Interviewer: The target is a putative endonuclease containing a URI domain, with this sequence: MYTVYAIKSTVANRIYVGFTSDLKRRMREHNSGKTKSTKGFMPWKLIFTEEVEPRVLARIREKYWKSGIGKKKLKSLISDL

The starting binder is a nanobody, numbered sequentially rather than by an antibody scheme: QVQLQESGGGLVQPGGSLRLSCAASGLISSIIRMSWYRQAPGKERELVATTYARGDITQYADSVKGRFTISRDNAKNTVSLQMNSLKPEDTAVYYCNLIANRGTDIDQYWGQGTQVTVSS

Where do they meet?

Designer: On the target's strand residues W44 to E51, plus helix residues including L23, K24, W65 and L77. Every structure and binding effect here is inferred by computation, not observed.

Interviewer: Binder A100, in CDR3, has no steady target contact. Is the A100->R variant a stronger or weaker binder?

Designer: Neither; it is predicted to be about on par. Arginine finds no lasting partner either, so the starting sequence remains the working design.

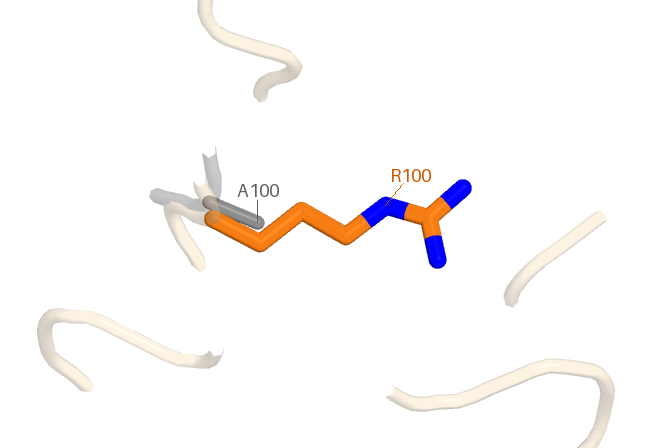
A100->R, with no target residue near enough to draw; close-ups show old side chains gray, new ones orange and target residues blue. Throughout, dashed lines are the polar contacts of just the one model drawn; the discussion ignores those that don't recur across predictions.

Interviewer: In CDR2, I57 rests against target W65, K73 and L77. Does I57->F improve or spoil binding?

Designer: It seems to do neither in the model. The ring touches target F48, W65 and L77 but leaves K73, apparently an even trade. Isoleucine stays.

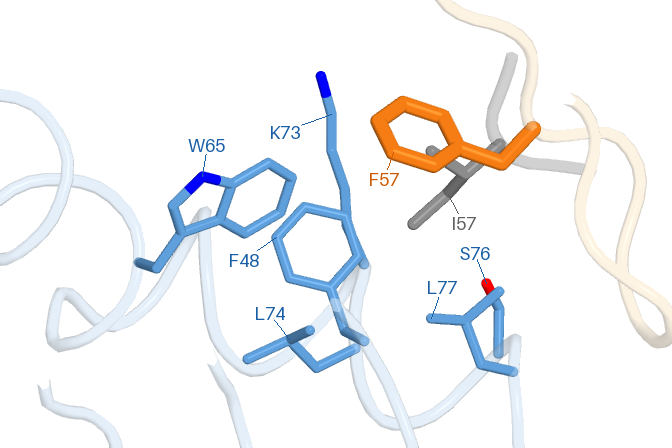
I57->F beside target F48, W65, K73 and L77.

Interviewer: CDR1's R33 hydrogen-bonds to target T49 and forms a salt bridge with target E51. Estimate the effect of R33->D.

Designer: It likely impairs binding severely. No reliable pose emerges. Aspartate is shorter and would bring negative charge toward the target's E51, which may explain it.

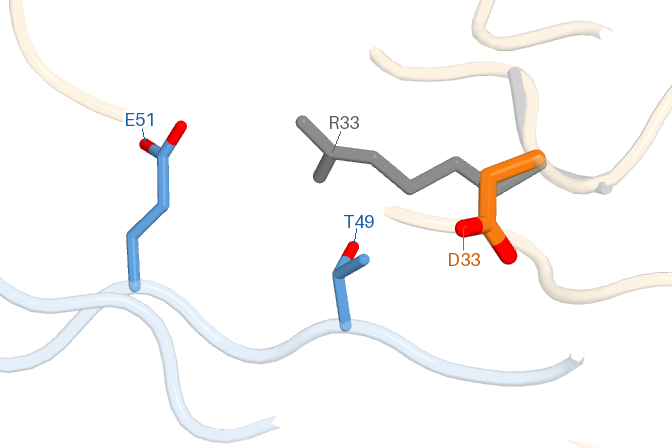
R33->D laid onto the earlier pose, with target T49 and E51.

Interviewer: Is R33->Y, replacing those same contacts, bad news?

Designer: Yes, very bad news in the prediction, again with no trustworthy pose. Tyrosine is neutral, so repulsion can't explain both results. The position probably favors a flexible, positive side chain.

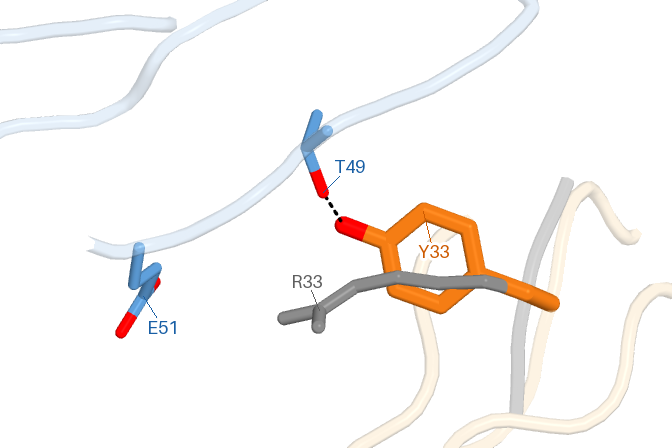
R33->Y near target T49 and E51.

Interviewer: CDR2's Y52 lies against target F48 and L77 and hydrogen-bonds to the backbone of target T49. How does Y52->W alter the interaction?

Designer: The modelled interaction is diminished. Tryptophan keeps only F48, and binder I57 and Q59 each lose a packing contact. Tyrosine's size and hydroxyl seem better matched here.

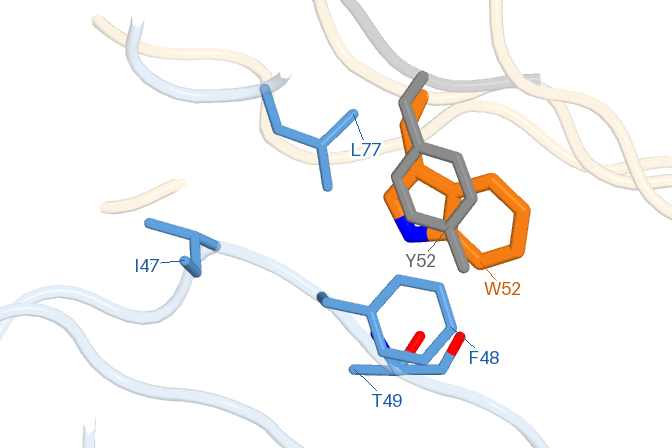
Y52->W among target I47, F48, T49 and L77.

Interviewer: G55, also in CDR2, grazes target S76 and L77. Is G55->Y a help, a hindrance or neither?

Designer: A predicted hindrance. Tyrosine packs against target I47, L77 and I78 and hydrogen-bonds to the I47 backbone. Other contacts appear too, but binder I32 loses target I47, and framework Y37 loses target E51. The bulk may shift the nanobody on the strand.

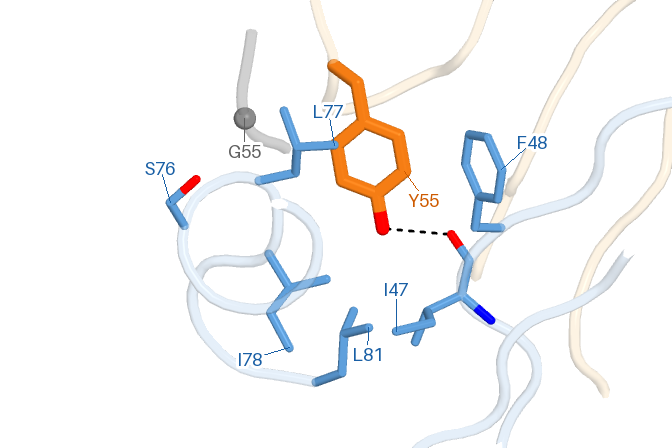
G55->Y with target I47, S76, L77 and I78.

Interviewer: CDR3's N101 hydrogen-bonds to the backbone of target L46. Is the N101->E variant stronger or weaker?

Designer: Far weaker, by prediction, with no dependable pose. Asparagine's amide can donate a hydrogen bond, whereas the longer, charged glutamate can't, so an anchor is plausibly lost.

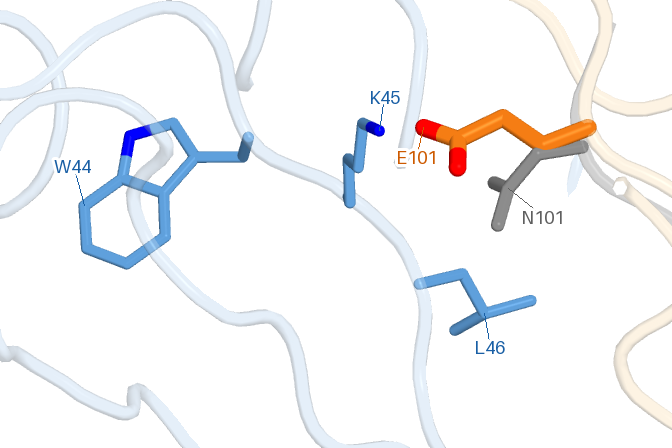
N101->E beside target W44, K45 and L46.

Interviewer: CDR2's R54 leans on target L77 and forms a salt bridge with target D80. Does R54->H improve or spoil binding?

Designer: Neither, it seems from the model. Histidine keeps the L77 contact without the salt bridge, suggesting that charge pair is dispensable. The working design keeps arginine.

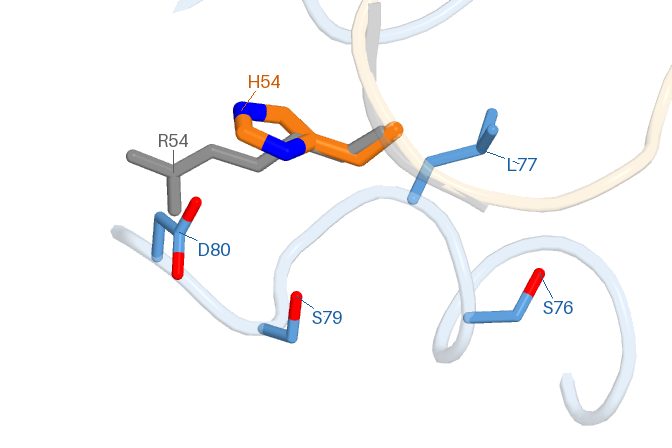
R54->H near target L77 and D80.

Interviewer: D56, in the same loop, only brushes target S76. What is your estimate for D56->G?

Designer: It likely maintains binding. Glycine makes no steady contact, but there was little to lose. It isn't carried forward.

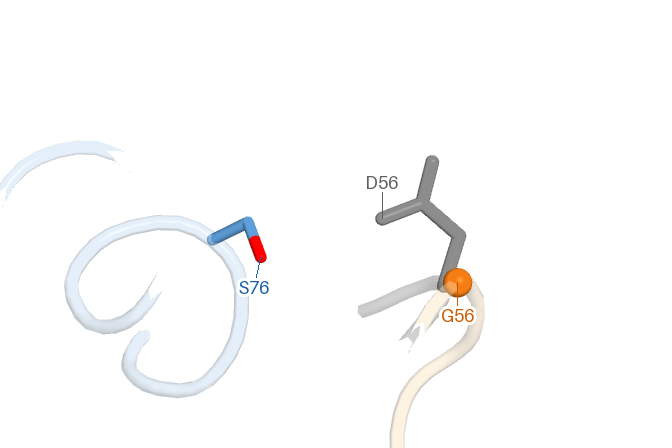
D56->G beside target S76.

Interviewer: Back at R54, with its contacts to target L77 and D80, is R54->I bad news?

Designer: Yes, predicted binding falls sharply, and no convincing pose remains. Histidine also gives up the salt bridge, so that alone can't be the cause. Perhaps the branched, nonpolar isoleucine suits this loop poorly.

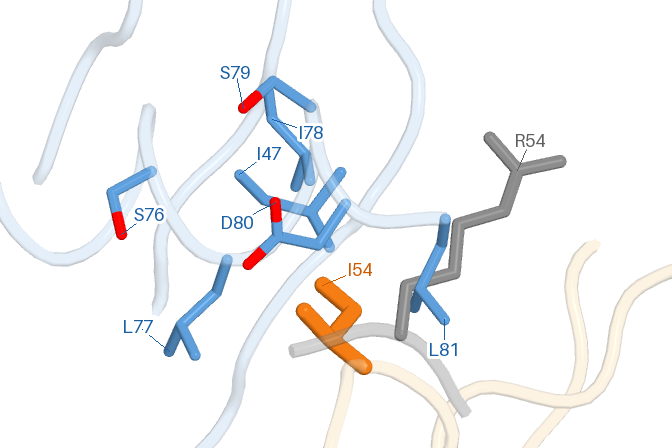
R54->I with target S76, L77, D80 and their neighbors.

Interviewer: CDR3's I106 nestles against target L23, K24 and L46. How does I106->R change the interaction?

Designer: It is greatly diminished in the model, which can't place the binder with confidence. A positive charge among two target leucines and a lysine is probably unwelcome.

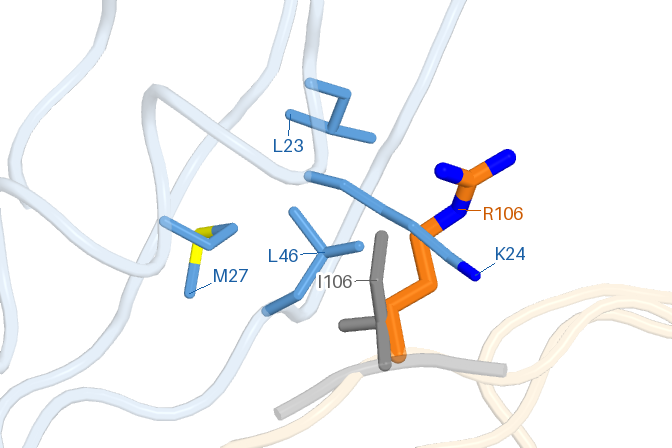
I106->R with target L23, K24, M27 and L46.

Interviewer: Its neighbor D105 has only glancing contact with target K24 and R28. What is your verdict on D105->E?

Designer: Neither help nor hindrance, as computed. The longer acid forms a salt bridge with target R28, while binder T104 loses its backbone hydrogen bond to target N31. These may cancel, and aspartate stays.

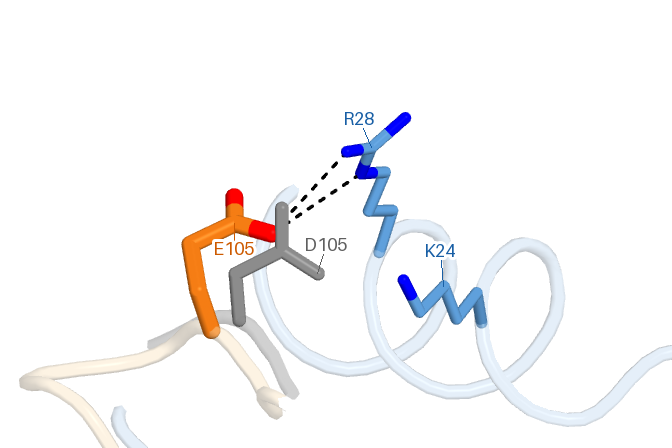
D105->E near target K24 and R28.

Interviewer: Return to G55, just brushing target S76 and L77. Is the G55->D variant stronger or weaker?

Designer: Weaker, the prediction says. Aspartate gains no steady contact, while binder Y37 and Q59 lose their packing against target E51 and F48. The loop may shift, though the contacts don't show why.

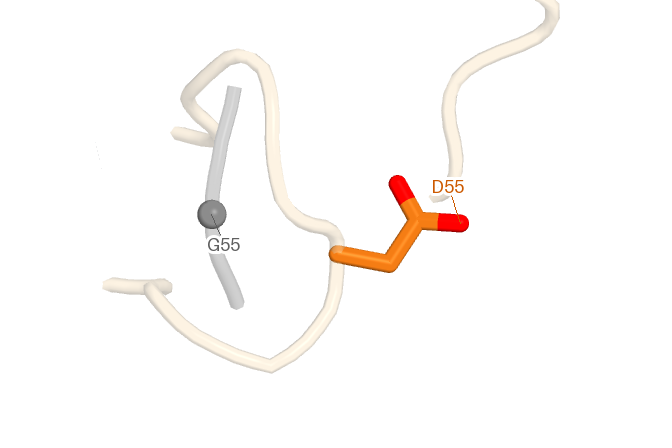
G55->D, with the old binder laid onto the new pose and no target residue near enough to draw.

Interviewer: CDR3's I99 scarcely reaches target L46 and T49. Does I99->L improve or spoil binding?

Designer: It improves predicted binding and enters the working design. Leucine packs against target L46, and binder N101 now touches target K45. Moving the branch outward may fit the strand better, even though binder R33 loses its salt bridge to target E51 and Q59 its hydrogen bond to target E50.

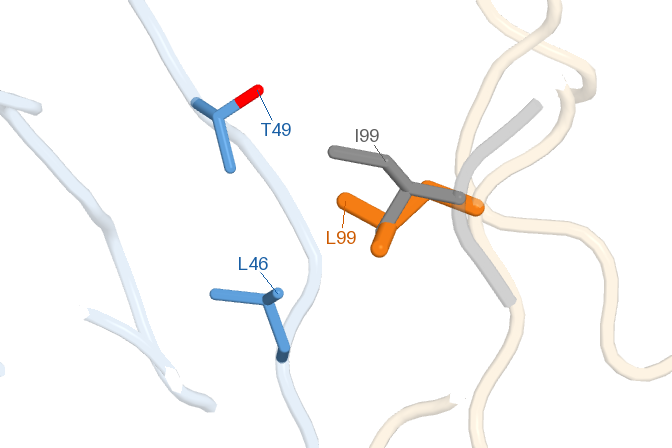
I99->L beside target L46 and T49.

Interviewer: In this new working design, G55 still skims target S76 and L77. Estimate the effect of G55->P.

Designer: It likely maintains binding, with no steady contact from proline. Glycine stays but is evidently replaceable; compact, uncharged proline may avoid the disturbance of tyrosine or aspartate.

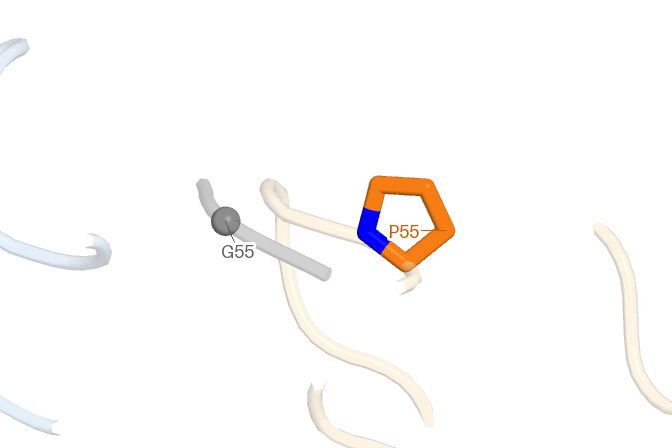
G55->P, with the old binder laid onto the new pose and no target residue near enough to draw.

Interviewer: Binder R33 now makes only faint contact with target T49. Is R33->K bad news?

Designer: No, the prediction is good news, and lysine joins L99 in the working design. It hydrogen-bonds to both the side chain and backbone of target T49. Its smaller positive tip may fit more neatly, apparently outweighing lost packing by binder Y37 and L99 and a lost hydrogen bond from T104.

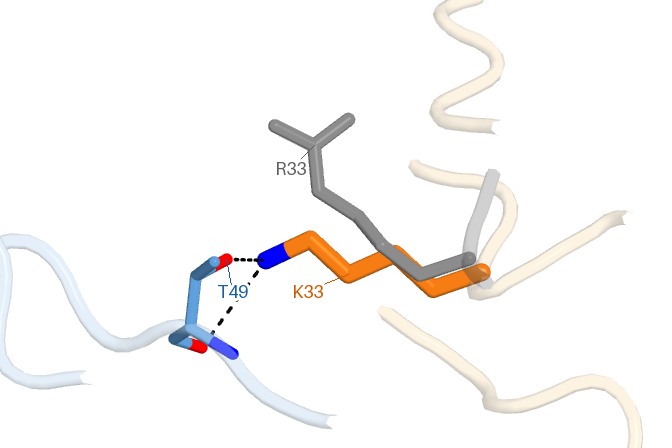
R33->K beside target T49.

Interviewer: Binder I106 still sits against target L23, K24 and L46. How does I106->Y alter the interaction?

Designer: The predicted interaction is enhanced, and the substitution is kept. Tyrosine retains those contacts, reaches target M27, and hydrogen-bonds through its backbone to target K24. Binder D105 gains a salt bridge with that lysine, although R102 comes near its like charge and N101 leaves target K45. The broad, uncharged ring probably covers this hydrophobic patch more fully.

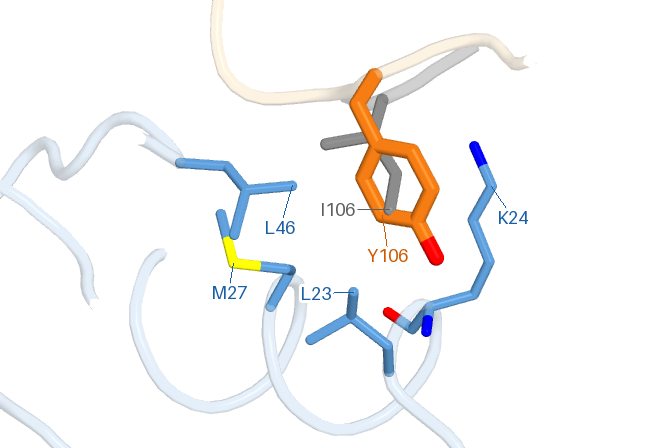
I106->Y with target L23, K24, M27 and L46.

Interviewer: Which design is best overall?

Designer: The one combining I99->L, R33->K and I106->Y, which has a confidently modelled interface and is predicted to bind far better than the start: QVQLQESGGGLVQPGGSLRLSCAASGLISSIIKMSWYRQAPGKERELVATTYARGDITQYADSVKGRFTISRDNAKNTVSLQMNSLKPEDTAVYYCNLLANRGTDYDQYWGQGTQVTVSS

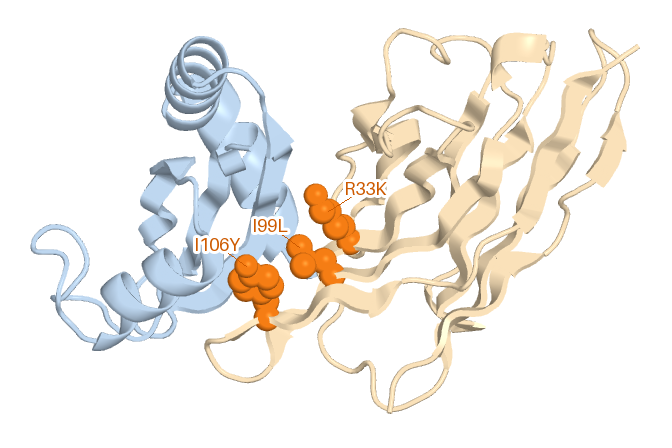
The final complex, target pale blue and binder pale orange, with side chains that differ from the start as orange spheres.

Interviewer: What does this target want from a binder?

Designer: The predictions favor hydrogen bonds to its strand: binder K33 and Y52 to target T49, and binder N101 to the target's L46 backbone. They favor hydrophobic cover on either side, with binder Y106 over target L23, M27 and L46, and binder Y52 and I57 around target L77. Leucine is preferred at binder position 99, though its direct packing doesn't persist. Binder position 54 accepts arginine or histidine, and 55 glycine or proline.

On the binder, they disfavor acids at 33, 55 and 101, tyrosine at 33 or 55, tryptophan at 52, isoleucine at 54 and arginine at 106. Side-chain shape and fit against the strand appear to matter more than adding salt bridges.